# Reshaping a nanobody against a bacterial isomerase

An arginine projected from a helix of the target, 5-carboxymethyl-2-hydroxymuconate isomerase from Pseudoalteromonas, beside a nonpolar strip of isoleucine, leucine and alanine. A nanobody was modelled against this site, and each round tested substitutions in the parent sequence, meaning the best design so far. All structures and binding effects described here were predicted by computation, not measured.

Target sequence: MPHIIIEHSPTLQIDASELLSSVHQSVIDSTLFDITTIKTRLIEYQACLLGDGKKDFVHVQIHLLEGRTQAQKQILSELVLARLQHVLSDSVSLSVHPYDLDPTIYRKN

Starting nanobody: QLQLVESGGGLVQAGGSMRLSCAASRNVKFIYSGWHRQAPGKQRELVAKIFVDLPFYADSVKGRFTISRDNTKNTVYLQMNSLKVEDTAVYYCAALLGGDYEEYWGQGTQVTVSS

The predicted pose of the binder on its target:
Amino acid sequence: MPHIIIEHSPTLQIDASELLSSVHQSVIDSTLFDITTIKTRLIEYQACLLGDGKKDFVHVQIHLLEGRTQAQKQILSELVLARLQHVLSDSVSLSVHPYDLDPTIYRKN
Amino acid sequence: QLQLVESGGGLVQAGGSMRLSCAASRNVKFIYSGWHRQAPGKQRELVAKIFVDLPFYADSVKGRFTISRDNTKNTVYLQMNSLKVEDTAVYYCAALLGGDYEEYWGQGTQVTVSS
Repeated sequence: MPHIIIEHSPTLQIDASELLSSVHQSVIDSTLFDITTIKTRLIEYQACLLGDGKKDFVHVQIHLLEGRTQAQKQILSELVLARLQHVLSDSVSLSVHPYDLDPTIYRKN
Repeated sequence: QLQLVESGGGLVQAGGSMRLSCAASRNVKFIYSGWHRQAPGKQRELVAKIFVDLPFYADSVKGRFTISRDNTKNTVYLQMNSLKVEDTAVYYCAALLGGDYEEYWGQGTQVTVSS
């Protein structure tokens, strides 16, 4: 059951559906989740400033139910980062972070 | 249990080519596979790895080495071209298995590049 949130700068040069499907596939490749439960979305910010002066960023948040190990979450981040590095220029600032959700308060239909 | 077996190492002259192979003892799916190397008196370093189908290389080998995978043979290859004396090292295969999320290592194969 992961919710995947792709955040990026307004000037990013990539087709939105290519970015979306690339990240979605990398989460599938982790083998950590039932494929039918993966929900991936993208948000483009109106403006950004980066401290190192780069023009563009992509940040991926992965919200998953608590229970995966530290090693599993680290590899998940590396898989997503690897895919981003292959589809985006070296000039784009990239980062990925997983977040555990408390299953006792999470609700869905 | 699962074993990774390297082969293809040996002696080669500078400027030459060599292909290393790493075969898994059973048919398994890896999250990643790759090659590390350790020269005498140096720390082990990553040479190349492949995340599913996405290759990555150390800067020192880009353009000279190519990692590839044959899923039908359960084998990862490292094609090494334009070899240099500084490429001399023991080369180790490593892989992360998806099912248990454990990292496995081979025993290593010696590559010696002579001038």

Numbering is sequential along each chain, with no antibody scheme applied.

## Round 1: D53E/L54G

With D53E/L54G, computed binding went down sharply. Binder Asp53 in CDR2 had formed a salt bridge with target Arg83, while Leu54 lay against target Ala82, Arg83 and His86. The variant could not be placed reliably. Glutamate keeps the charge but reaches farther, and glycine removes the side chain, so either could have been responsible.

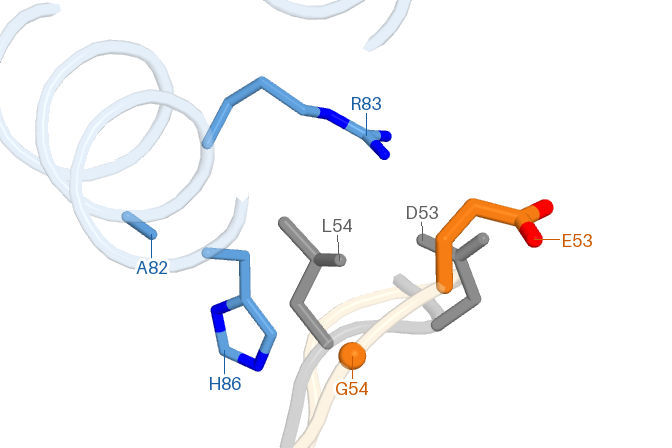
D53E/L54G overlaid on the parent pose near target Ala82, Arg83 and His86, with old side chains gray, new ones orange and target residues blue. Dashes in these pictures mark polar contacts in a single prediction; the text follows the consensus of the predictions, so the two can differ.

## Round 2: I31F/V52Y

I31F/V52Y was computed to be strongly unfavorable. Binder Ile31 in CDR1 had touched target Ser30 and Leu79, and Val52 in CDR2 had met target Asp29. No dependable complex emerged, perhaps because the two rings needed more room than was available.

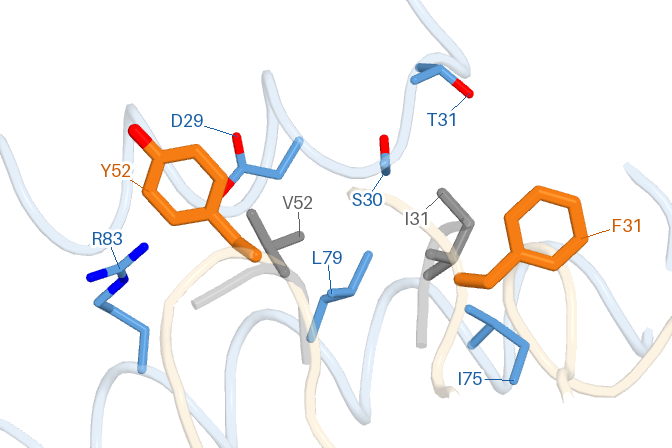
I31F/V52Y overlaid on the parent pose near target Asp29, Ser30 and Leu79.

## Round 3: F51K

F51K sent computed binding far down. Binder Phe51 in CDR2 had covered target Glu78, Leu79 and Ala82, whereas the variant found no convincing placement. Despite the nearby glutamate, this largely nonpolar patch probably suited a charge poorly.

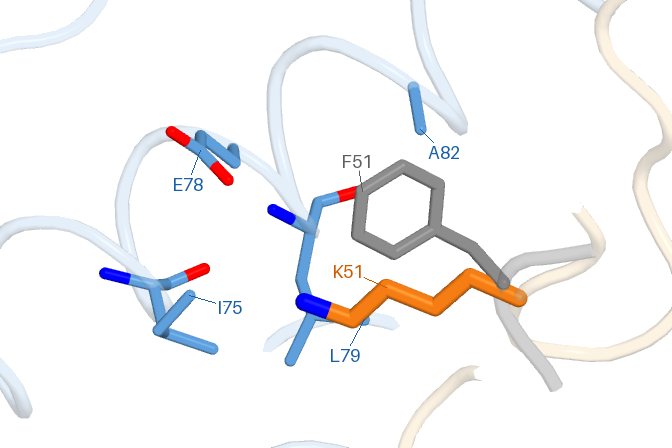
F51K overlaid on the parent pose near target Glu78, Leu79 and Ala82.

## Round 4: F56L

F56L left computed binding about level, and the parent sequence stayed. Binder Phe56 had rested on target Ala82, Gln85 and His86, while leucine only grazed Ala82. Other contacts also vanished, including binder Pro55's backbone hydrogen bond to target His86, suggesting that these interactions contributed little.

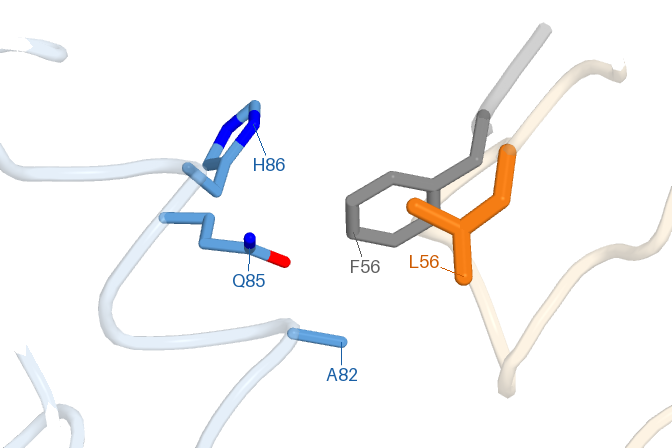
F56L beside target Ala82, Gln85 and His86.

## Round 5: F56Y/Y101F

Computed binding fell steeply with F56Y/Y101F, and the pose became uncertain. Binder Tyr101 in CDR3 had hydrogen-bonded to the backbone of target Ser30 and nestled against target Leu32, Gln72 and Ile75. Losing its hydroxyl was a plausible cause, although the hydroxyl added at binder position 56 could also have interfered.

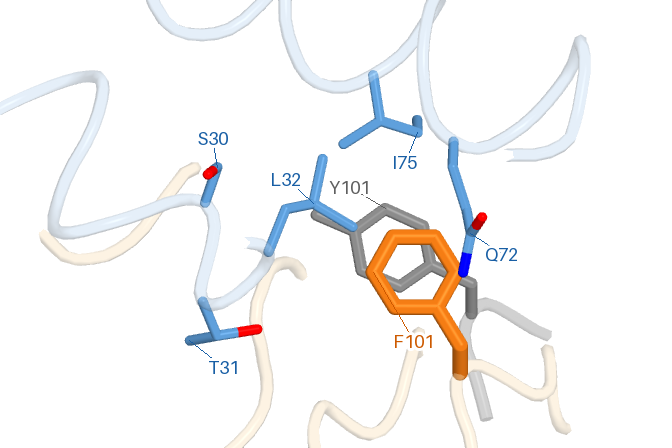
Y101F beside target Ser30, Leu32, Gln72 and Ile75.

## Round 6: Y32E/G98H

Y32E/G98H proved highly unfavorable in the computation. Binder Tyr32 and Gly98 had only brushed target Ile75 and Thr31, respectively, yet the variant had no reliable pose. Such faint contacts did not explain the drop.

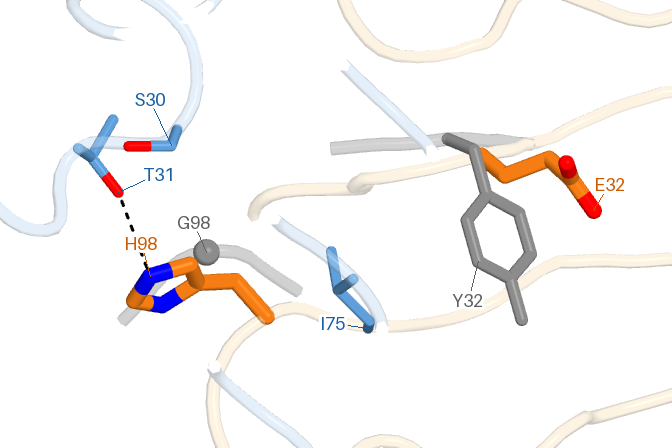
Y32E/G98H near target Ser30, Thr31 and Ile75.

## Round 7: F51L

With F51L, computed binding went up, and the variant became the parent sequence. Binder Leu51 kept target Glu78 and Leu79 but released Ala82, and binder Lys49 gained a salt bridge to Glu78. The smaller nonpolar side chain may have made room for that pairing. Binder Pro55 lost its hydrogen bond to target His86, and Phe56 withdrew from target Gln85 and His86.

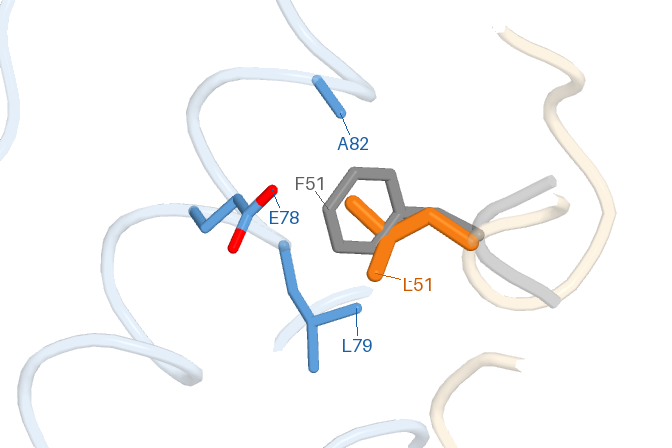
F51L beside target Glu78, Leu79 and Ala82.

## Round 8: L51D/Y101F

L51D/Y101F drove computed binding far down, leaving no trustworthy pose. Aspartate put a negative charge where binder Leu51 had met target Glu78 and Leu79, inviting repulsion. Phenylalanine again lacked the hydroxyl for bonding to target Ser30. Their effects could not be separated.

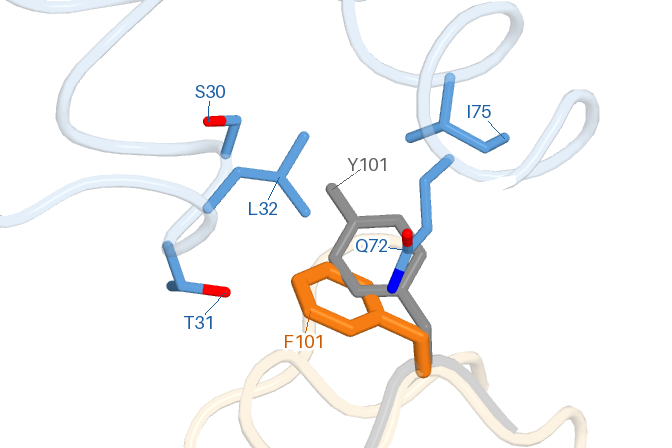
Y101F overlaid on the parent pose near target Ser30, Leu32, Gln72 and Ile75.

## Round 9: I31T

I31T was computed to be very unfavorable. Binder Ile31 had pressed against target Ser30 and Leu79, but the smaller, more polar threonine scarcely reached Leu79. New contacts elsewhere did not compensate, which suggested that nonpolar bulk mattered here.

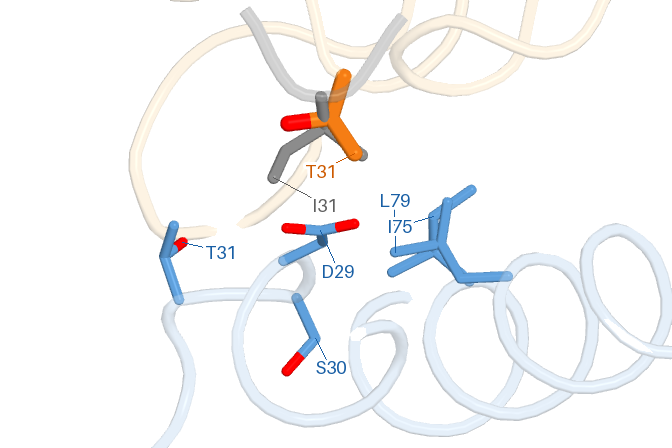
I31T near target Ser30, Ile75 and Leu79.

## Round 10: L51I

Computed binding went down with L51I. The binder's isoleucine touched target Leu79 and Ala82 but left Glu78, and binder Lys49 lost its salt bridge. Since the two side chains are isomers, the position of the branch probably made the difference.

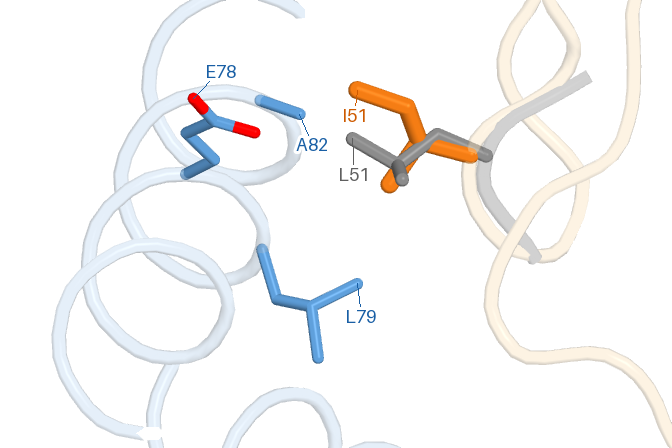
L51I beside target Glu78, Leu79 and Ala82.

## Round 11: Y32R/L54Y

Y32R/L54Y was computed to be unfavorable. Binder Arg32 formed a salt bridge with target Glu78, where tyrosine had lacked a steady partner. Binder Tyr54 hydrogen-bonded to target Arg83 but left Ala82, and binder Asp53 lost its bridge to that arginine. The new polar contacts apparently did not repay those displaced.

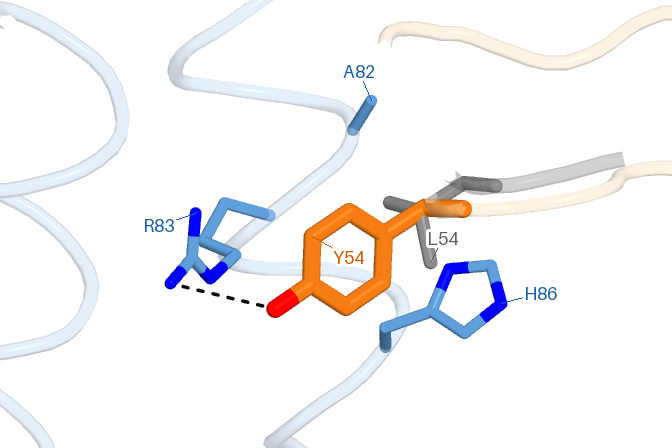
L54Y beside target Ala82, Arg83 and His86.

## Round 12: D53L/L54F

D53L/L54F brought computed binding down. Binder Phe54 retained leucine's contacts with target Ala82, Arg83 and His86, but binder Leu53 made no lasting contact. Losing the salt bridge to Arg83 was a likely cause, though it was not tested alone.

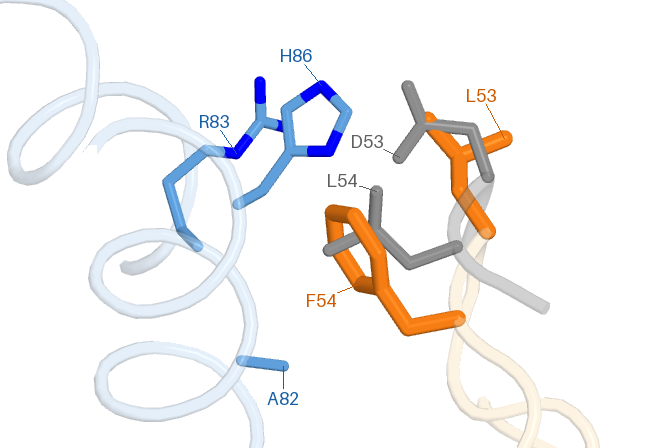
D53L/L54F beside target Ala82, Arg83 and His86.

## Round 13: K29L/F56S

Computed binding hardly moved with K29L/F56S, and the pair was not kept. Binder Leu29 skimmed target Thr31, where lysine had made no steady contact, and binder Ser56 gave up phenylalanine's contact with target Ala82. The ring again appeared dispensable.

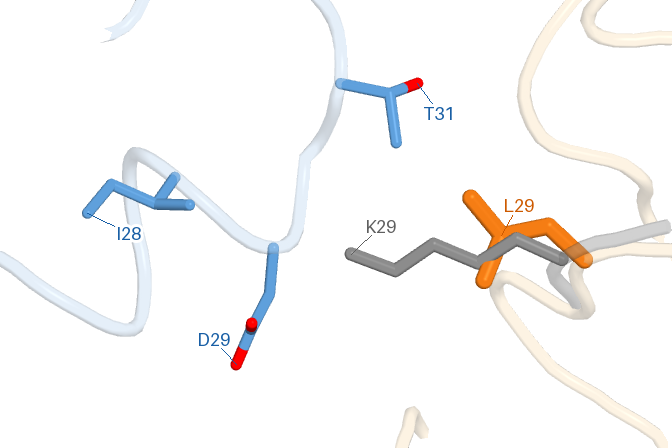
K29L near target Ile28, Asp29 and Thr31.

## Round 14: Y101L

Y101L lowered computed binding greatly, and no credible pose remained. Leucine offered neither the hydroxyl that had bonded to target Ser30 nor the ring that had lain against target Leu32, Gln72 and Ile75. Hydrophobicity alone seemed insufficient.

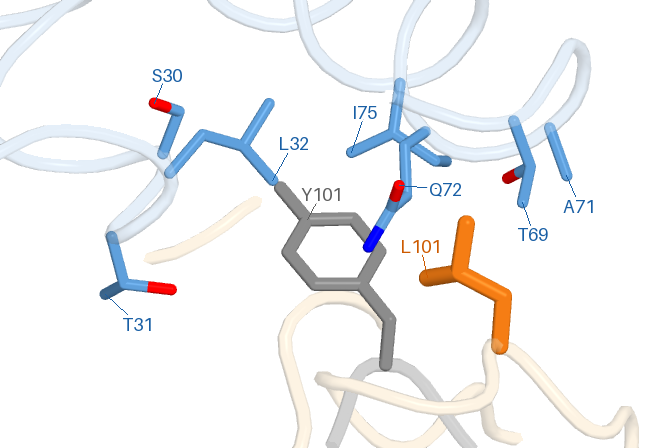
Y101L beside target Ser30, Leu32, Gln72 and Ile75.

## Round 15: G98A/G99Y

G98A/G99Y was computed to be favorable and entered the parent sequence. In CDR3, Ala98 settled against target Thr31, which glycine had only brushed. Binder Tyr99 lost glycine's backbone hydrogen bond to that threonine and had no steady contact. Binder Tyr32 gained target Ile75, while the bridge from binder Lys49 lapsed. Closer packing or a stiffer loop might explain the gain.

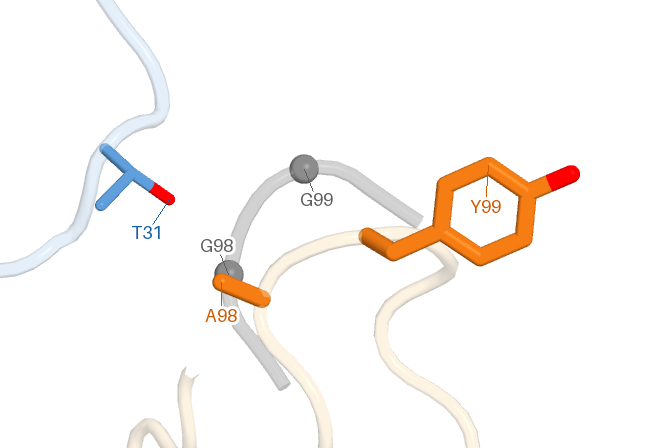
G98A/G99Y beside target Thr31.

## Round 16: K29Q/L54Q

With K29Q/L54Q, computed binding dropped heavily and the placement became unreliable. In this parent sequence, binder Lys29 had leaned on target Thr31, and Leu54 on target Ala82, Arg83 and His86. Polar glutamine may have replaced the leucine poorly, but neither substitution was isolated.

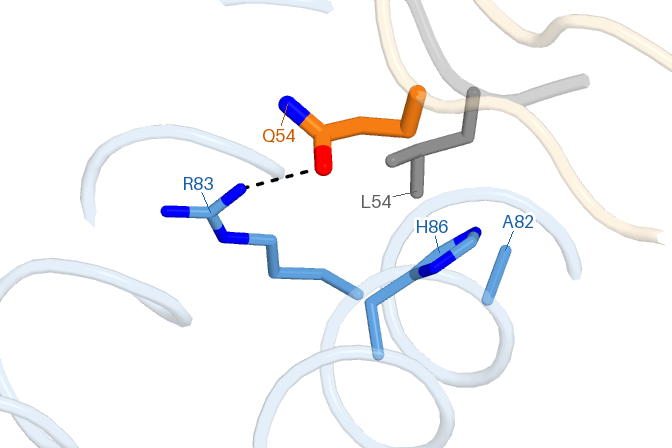
L54Q beside target Ala82, Arg83 and His86.

## Round 17: K29L/D100T

Computed binding rose with K29L/D100T, and both were carried forward. Binder Leu29 touched target Thr31 more lightly than lysine had, and binder position 100 had no steady contact before or after, so local contacts did not explain the gain. Elsewhere, binder Ile31 regained target Ser30, Val52 reached target Leu79, and Lys49 again bridged to target Glu78, suggesting a subtle resettling.

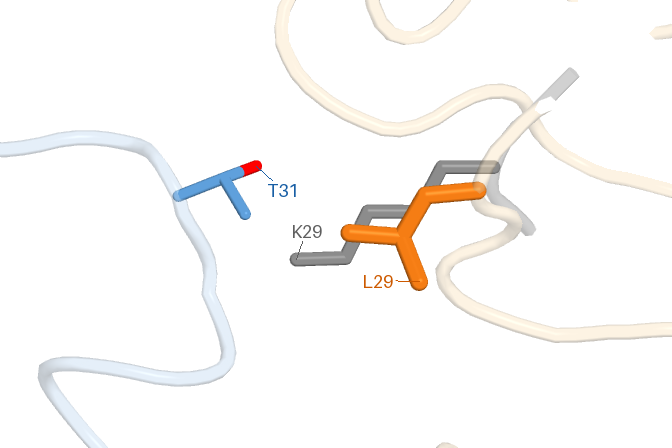
K29L beside target Thr31.

## Round 18: Y101S

Y101S was computed to be severely unfavorable. Binder Ser101 touched only target Gln72, losing Leu32, Ile75 and the hydrogen bond to Ser30. Serine has a hydroxyl too, but presumably could not deliver it as far as tyrosine had.

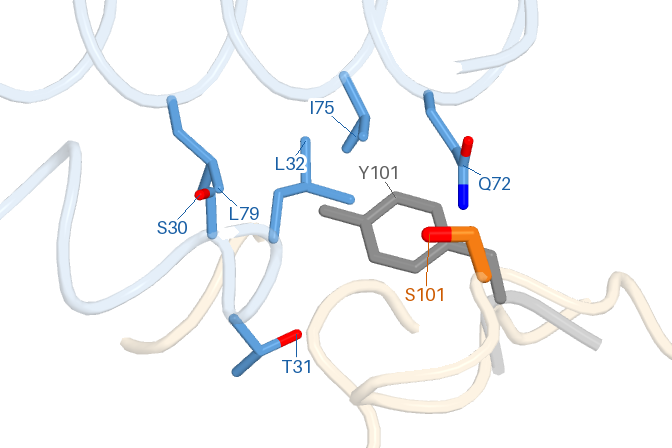
Y101S beside target Ser30, Leu32, Gln72 and Ile75.

## The resulting design

The best design came from round 17 and carried K29L/F51L/G98A/G99Y/D100T. Its computed binding was far above the start's, and its interface was predicted with confidence.

Final nanobody: QLQLVESGGGLVQAGGSMRLSCAASRNVLFIYSGWHRQAPGKQRELVAKILVDLPFYADSVKGRFTISRDNTKNTVYLQMNSLKVEDTAVYYCAALLAYTYEEYWGQGTQVTVSS

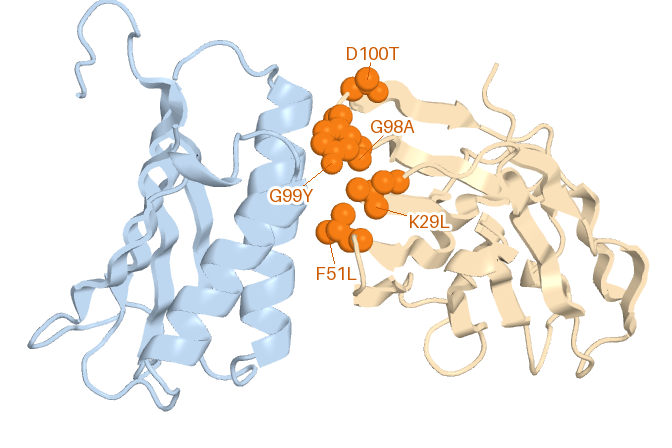
The final complex, with the target pale blue, the binder pale orange and substituted side chains as orange spheres.

## What this target wants from a binder

The predictions favored tyrosine at binder position 101, with its ring against target Leu32, Gln72 and Ile75 and its hydroxyl reaching the Ser30 backbone. They also favored medium-sized aliphatic side chains along the target helix: binder Ile31 and Leu51 on target Leu79, and Leu54 on target Ala82, Arg83 and His86. Salt bridges flanked this packing, from binder Asp53 to target Arg83 and, less consistently, from binder Lys49 to target Glu78.

Binder Ala98 and Tyr99 were favored as a pair, and both touched target Thr31 in the final model, while binder position 56 tolerated smaller residues. The predictions argued against a charge or isoleucine at binder position 51, threonine at 31 and every tested replacement of Tyr101. Variants altering Asp53 or Leu54 also fared worse, although each carried two substitutions.